The target is a MAE-28990/MAE-18760-like HEPN domain-containing protein from Betaproteobacteria, possibly a single domain of it. Its site is a mostly helical surface, with hydrophobic patches bordered by charged side chains, many of them acidic.

Target sequence: MSTSAFAELFVKEIVNDLVWREAELAIMRKQLLQTTVSSPQEQTLLRANVALLYAHYEGFCKFCVGVYIEALKKRKLKRKDLKWKIAAHSMKQFFLELKRHEHHDEFFTQFMDELNDRLDETAEFDNIGETSNLWPDLLLSWLNRLDLKSKNVEEQTHYLHELVYSRNKIAHGQRLTIATREAFDSYFKAAMLAMHEVALGVADALEQRSYQRFSVVSTILNHATPVGA

Starting design, an 83-residue minibinder: MKEEIAKLAEKALKADPKTKILTWYRLYKAIKNNFKPTKEVKKALKAIIEVLMAVDPEERKKATKEAKEYLDKFIKKLDELEE

In silico complex, binder last:
């Protein structure tokens, strides 16, 4: 399968996964907009919309990262052919085992003795854990470990934090008052921007093979990287 | 840069609905990352955000039409400033 066809398959999955999520968000947002401002109906639908927005923010971001990890697994690349950050992500268990050493010299010696063998092995990737709430710090951690751009997520951390906080209160049966439609719109904007940043980051990484330390062509031919976007 | 932005805007406005999400966001990032946040840049970026936030198809149609107006103005201003 060509590089273009490979990336296209996974990018299509990402785009298709967003379609049904947008449809649900549209239904709930339309119902919210039909309520009388400052009514009990408005507050009920604001709470419902917060819960649904978080569900899709969490579900889509996890789906996109999961698609990227699945794609990396299917590449079956050796760690030495990956960018160091991606290779390091595939070596989590190796680093955990090394930390068991009580002394610095033992850790370093084992690291140096084993490193070349680990780099010659096919990279293996764990799936992302599904148990944690998707606080912005966790999302940023995933993006950083996978060498994906995160600036627009970083800019939204305040509103993403408030979204997760509000959803947690609602999920635990607490009577959270969402102050205004404007506050919800801020959460909605932050979530949509974060979701798109993750989706485009994965799509670009797959299309450009940014996970490789050197392009196959550049490695073989010493080609200059193409200029521009 | 102007030609690259114009190409992205054309692609976003003509994109297949199934791929439209990524084309609009790519345009957003291109403008945001490559231009100082002048009044015109902020208006263009806001218009694109409204497209992304318009999850209902009919609302997205309206937001897209408005975004086209702000993008056309932004691109015209780029011609005047870069000369």
């Amino acid at each position: 399968m060509s590089t273009s066809a490979f990336a296209e398959l996974f990018v299509k999955e990402i785009v298709n996964d967003l379609v049904w999520r947008e449809a649900e968000l549209a239904i709930m947002r339309k119902q919210l907009l039909q309520t009388t401002v400052s009514s009990p109906q408005e507050q009920t639908l604001l709470r419902a919309n917060v819960a649904l927005l978080y569900a899709h923010y969490e579900g889509f971001c996890k789906f996109c990262v999961g698609v990227y990890i699945e794609a990396l697994k299917k590449r079956k690349l050796k760690r030495k052919d990956l960018k160091w950050k991606i290779a390091a992500h595939s070596m989590k268990q190796f680093f955990l085992e090394l930390k068991r050493h009580e002394h610095h010299d033992e850790f370093f010696t084992q690291f140096m003795d084993e490193l070349n063998d680990r780099l010659d092995e096919t990279a293996e990737f764990d799936n992302i854990g599904e148990t944690s709430n998707l606080w912005p710090d966790l999302l940023l951690s995933w993006l950083n470990r996978l060498d994906l751009k995160s600036k627009n997520v970083e800019e939204q951390t305040h509103y993403l934090h408030e979204l997760v906080y509000s959803r947690n209160k609602i999920a635990h049966g607490q009577r959270l008052t969402i102050a205004t439609r404007e506050a919800f719109d801020s959460y909605f904007k932050a979530a949509m921007l974060a979701m798109h940043e993750v989706a485009l980051g994965v799509a670009d990484a797959l299309e450009q093979r940014s996970y490789q330390r050197f392009s196959v062509v550049s490695t073989i031919l010493n080609h200059a990287t193409p200029v521009g976007a | 840069m102007k030609e690259e932005i114009a190409k992205l805007a054309e692609k976003a406005l003509k994109a297949d609905p199934k791929t439209k999400i990524l084309t609009w966001y790519r345009l957003y990032k291109a403008i945001k990352n490559n231009f100082k946040p002048t009044k015109e840049v902020k208006k263009a970026l806001k218009a694109i955000i409204e497209v992304l936030m318009a999850v209902d198809p009919e609302e997205r149609k309206k937001a897209t039409k408005e975004a086209k107006e702000y993008l056309d103005k932004f691109i015209k201003k780029l011609d005047e400033l870069e000369e």

Nothing here is measured experimentally: structures and outcomes alike are computed predictions.

The binder's second helix lies against target His196, Glu197 and Leu200, while its third helix and the following loop reach target Phe188. Each candidate is made from the running best and compared with it.

The first candidate has isoleucine in place of both Val55 and Glu59. Val55 nestles among target Glu22, Leu25, Ala26 and Phe188; Glu59 grazes target Leu33. For this pair, predicted binding worsens sharply. Ile55 keeps the same neighbours and Ile59 has no stable partner, so the contacts leave the drop unexplained.

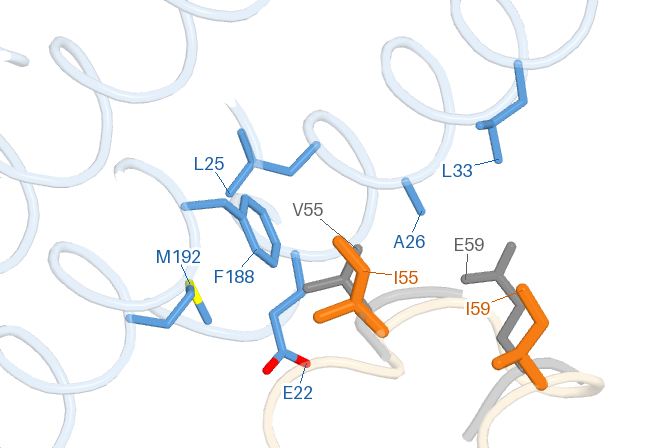
Isoleucine at binder positions 55 and 59 near target Glu22, Leu25, Leu33 and Phe188, with old side chains gray, new ones orange and target residues blue. These views use one predicted model apiece and draw its polar contacts as dashes; the discussion ignores those that don't recur across predictions.

Next come tyrosine in place of Lys32 and serine in place of Asp56, replacing salt-bridge partners of target Glu155 and Lys30, respectively. If these are introduced, the computed verdict is severe impairment. Tyr32 meets target Lys151 and hydrogen-bonds to Glu155, while Ser56 only brushes target Ala26. Giving up both charge pairs at once may be the cost.

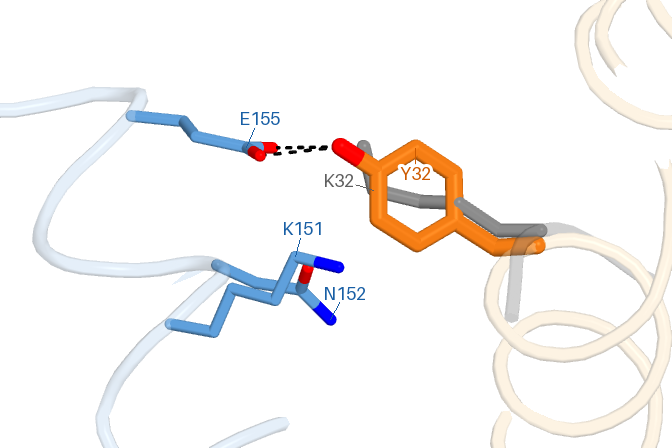
Tyrosine in place of binder Lys32, beside target Lys151, Asn152 and Glu155.

Asparagine in place of Leu52 is paired with methionine in place of Asp56. Leu52 rests on target His196, and Asp56 pairs with target Lys30. With these changes, the modelled hold is about the same, and the start remains the running best. The binder shifts: Asn52 makes only glancing contact, while Met56 lies along target Ala26, Arg29, Lys30 and Leu33. That new packing may offset the losses.

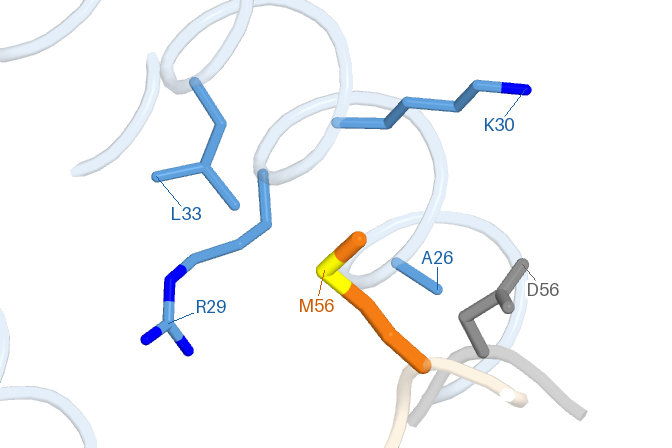
Methionine in place of binder Asp56, with target Ala26, Arg29, Lys30 and Leu33.

Another candidate puts aspartate in place of both Tyr28, which leans on target Leu193, and Arg60, which pairs with target Glu22. The predicted consequence is greatly weakened binding. Neither aspartate engages the target, and binder Tyr25 loses its hydrogen bonds. Short, negative side chains probably suit this acidic surface poorly.

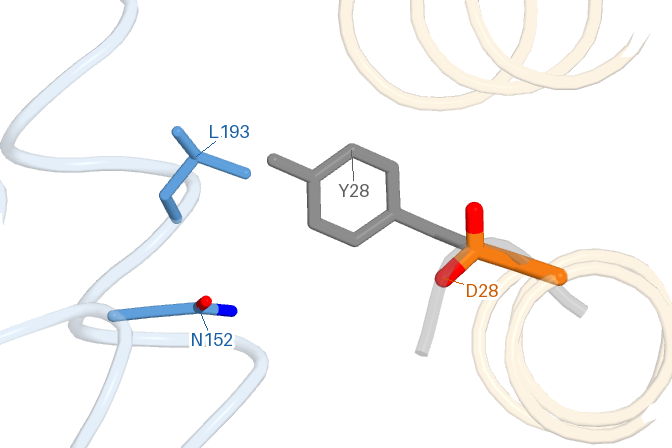
Aspartate in place of binder Tyr28, near target Asn152 and Leu193.

Valine in place of Leu52 and asparagine in place of Asp56 again alter the partners of target His196 and Lys30. Here, computed binding worsens greatly. Val52 still reaches target His196, but Asn56 finds no lasting contact. Unlike methionine, asparagine may offer nothing in exchange for the salt bridge, though the smaller valine could contribute.

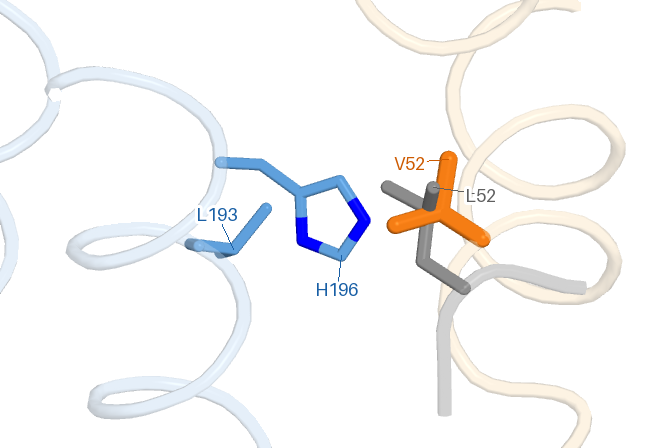
Valine in place of binder Leu52, with target Leu193 and His196.

Now glutamate in place of Asn33 accompanies isoleucine in place of Met53. Asn33 has no regular partner; Met53 sits against target Phe188 and Lys189, its backbone hydrogen-bonded to target Arg29. If both are introduced, the predicted verdict is improvement, and this becomes the running best. Ile53 keeps the backbone bond and contacts target Phe188 and Met192, binder Glu59 gains a salt bridge to target Arg29, and Glu33 stays unengaged. Better hydrophobic fit is plausible, but neither change is tested alone.

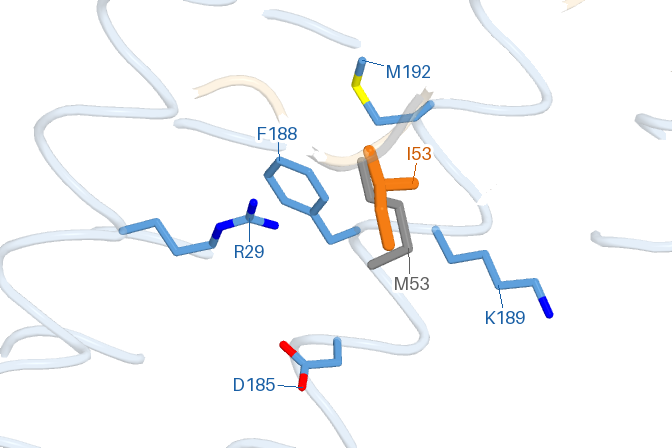
Isoleucine in place of binder Met53, among target Arg29, Phe188, Lys189 and Met192.

On that background come arginine in place of Tyr25 and threonine in place of Glu59. Tyr25 covers target His196, Glu197 and Leu200 and hydrogen-bonds to Asn152 and Glu197; Glu59 pairs with target Arg29. With these changes, the modelled hold loosens greatly. The binder shifts, Arg25 pairs with target Asp204 and Glu207, and Thr59 lacks a partner. Arg25 may compete with binder Arg26, which loses its bridge to target Asp204.

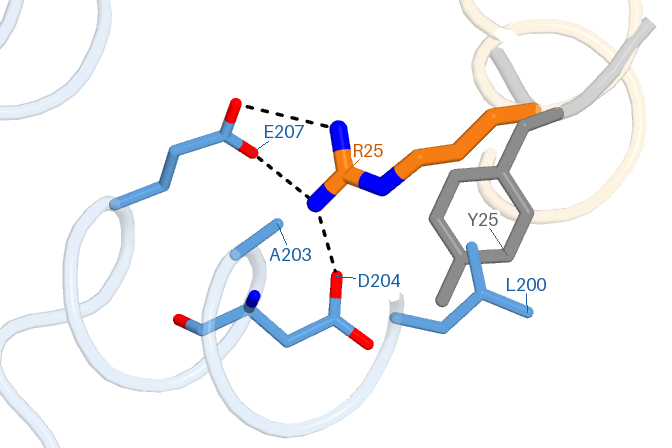
Arginine in place of binder Tyr25 near target Leu200, Asp204 and Glu207, with the old binder overlaid on the new pose.

The next candidate has arginine in place of Lys32, which contacts target Asn152 and Glu155, and valine in place of Ile53, which lies against target Phe188 and Met192. The expected consequence is roughly preserved binding, and neither change is kept. Both new residues retain those partners, probably because their chemistry is similar, although Val53 lacks the backbone bond and Arg32 approaches the like-charged target Lys151.

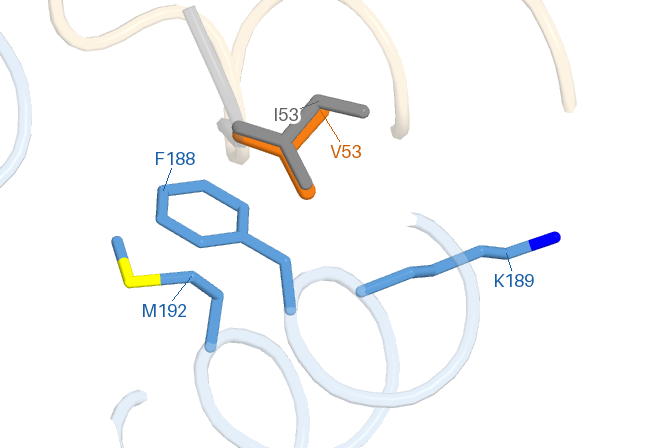
Valine in place of binder Ile53, with target Phe188, Lys189 and Met192.

Methionine in place of Tyr25 and glutamate in place of Val55 alter the ring over target His196 and the loop contact around target Leu25 and Phe188. For these two, predicted binding worsens sharply. Met25 retains the packing without the hydrogen bonds, while Glu55 touches only target Ala26. A carboxylate is probably unwelcome in a hydrophobic patch beside target Glu22.

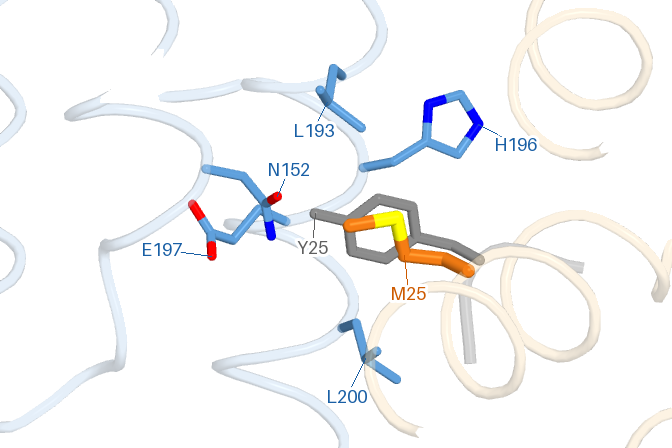
Methionine in place of binder Tyr25, with target Asn152, His196, Glu197 and Leu200.

Arginine in place of Lys29 comes with leucine in place of Val55. Lys29 pairs with target Glu197, and Val55 occupies the patch around target Phe188. If these are introduced, the computed verdict is improvement, and both are carried forward. Binder Arg29 bridges target Glu197 and Asp204 and touches Leu200, despite the positive target Lys149 nearby. Leu55 keeps valine's neighbours and adds target Arg29. Longer reach at either position may outweigh the loss of binder Asp56's salt bridge and Ile53's backbone bond.

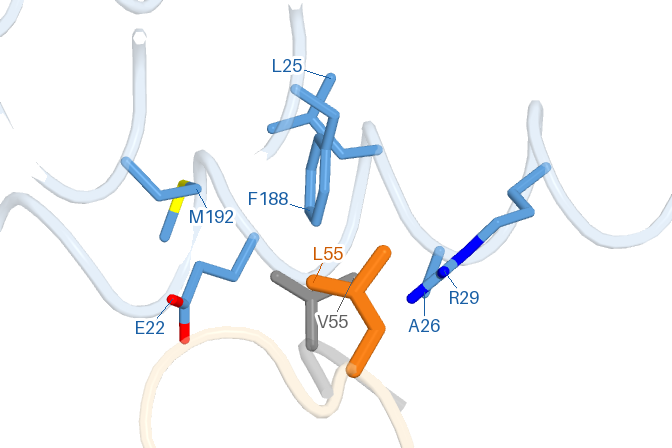
Leucine in place of binder Val55, among target Glu22, Leu25, Ala26, Arg29 and Phe188.

Methionine now goes in place of both Leu22, which touches target Val11 and Val15, and Tyr25, the hydrogen-bond partner of target Asn152 and Glu197. With both, the predicted hold is essentially unchanged, and the running best stands. Met22 keeps both valine contacts, and Met25 covers target Leu193, His196, Glu197 and Leu200. Packing thus seems sufficient at position 25 here, which points toward Glu55 in the earlier drop.

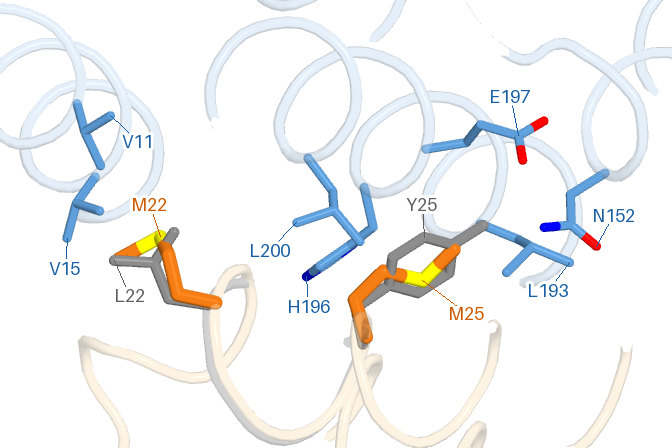
Methionine at binder positions 22 and 25, with target Val11, Val15, His196 and Leu200.

Histidine in place of Lys32 and aspartate in place of Glu33 replace salt-bridge partners of target Glu155 and, in this running best, Lys149. The modelled consequence is preserved binding, and neither is adopted. His32 hydrogen-bonds to target Asn152 and Glu155, while Asp33 only skims the target. Polar contacts may be enough at this edge.

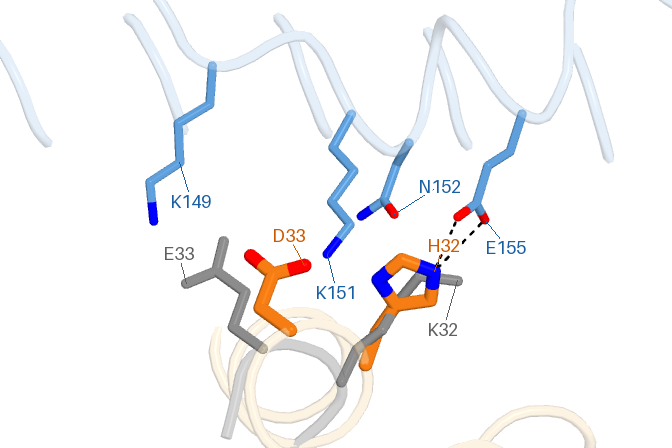
Histidine and aspartate at binder positions 32 and 33, near target Lys149, Lys151, Asn152 and Glu155.

Another candidate has phenylalanine in place of both Arg26 and Leu52. Arg26 touches target Leu200 and bridges Asp204 and Glu207; Leu52 rests on target His196. In this case, predicted binding worsens greatly. The binder cannot be placed reliably, so new contacts are unknown. Lost salt bridges or excess bulk could be responsible.

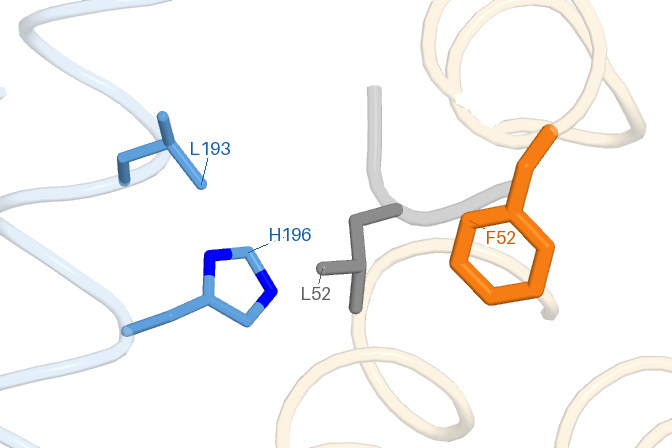
Phenylalanine in place of binder Leu52, overlaid on the earlier pose beside target Leu193 and His196.

Tryptophan in place of Ile49 is combined with tyrosine in place of Leu55. Ile49 contacts target Lys189 and Leu193, and Leu55 fills the patch around target Phe188. If both are introduced, the expected verdict is severe impairment. Trp49 adds target Met192, but Tyr55 retains only target Ala26. The tyrosine may be too large for the patch, though tryptophan could share the blame.

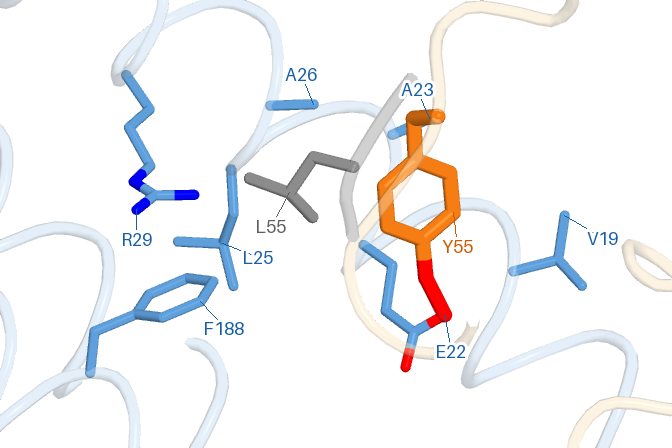
Tyrosine in place of binder Leu55, near target Glu22, Leu25, Ala26, Arg29 and Phe188.

Phenylalanine in place of Leu52 and arginine in place of Ile53 change the residues facing target His196, Phe188 and Met192. With these, the computed hold loosens greatly, and no trustworthy arrangement emerges. A charge against hydrophobic residues may be costly, and Phe52, shared by both candidates that cannot be placed, may crowd the interface.

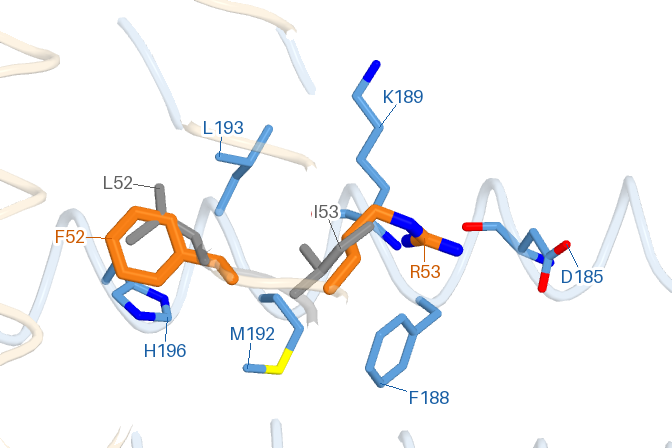
Phenylalanine and arginine at binder positions 52 and 53, overlaid on the earlier pose near target Phe188, Met192 and His196.

The overall best carries arginine in place of Lys29, glutamate in place of Asn33, isoleucine in place of Met53 and leucine in place of Val55. It is predicted to bind better than the start, with a confidently modelled interface.

Final sequence: MKEEIAKLAEKALKADPKTKILTWYRLYRAIKENFKPTKEVKKALKAIIEVLIALDPEERKKATKEAKEYLDKFIKKLDELEE

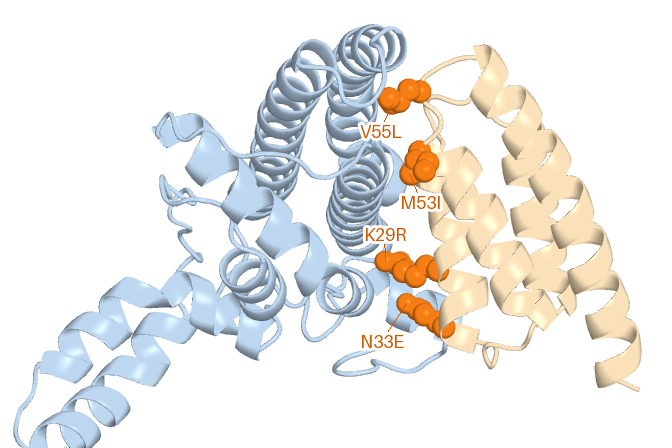
The final complex, with the target pale blue, the binder pale orange and side chains that differ from the start as orange spheres.

The predictions favor two areas of hydrophobic packing. In one, binder Ile21, Leu22 and Tyr25 cover target Val11, Val15, Leu18, His196 and Leu200, with methionine tolerated at 22 and 25. In the other, medium-sized aliphatic side chains at binder positions 49, 52, 53 and 55 cover the surface from target His196 to Phe188 and Leu25. Shape seems important at 55, where leucine accompanies a gain and isoleucine a large loss. Around these areas, the predictions favor binder arginines at 26 and 29 facing target Glu197, Asp204 and Glu207, and lysine, arginine or histidine at 32 facing target Glu155.

They disfavor large aromatics at binder positions 49, 52 and 55, arginine at 25 or 53, phenylalanine at 26, acids at 28, 55 and 60, and small neutral replacements for Asp56. Because every change is tried as part of a pair, these preferences at single positions remain inferences.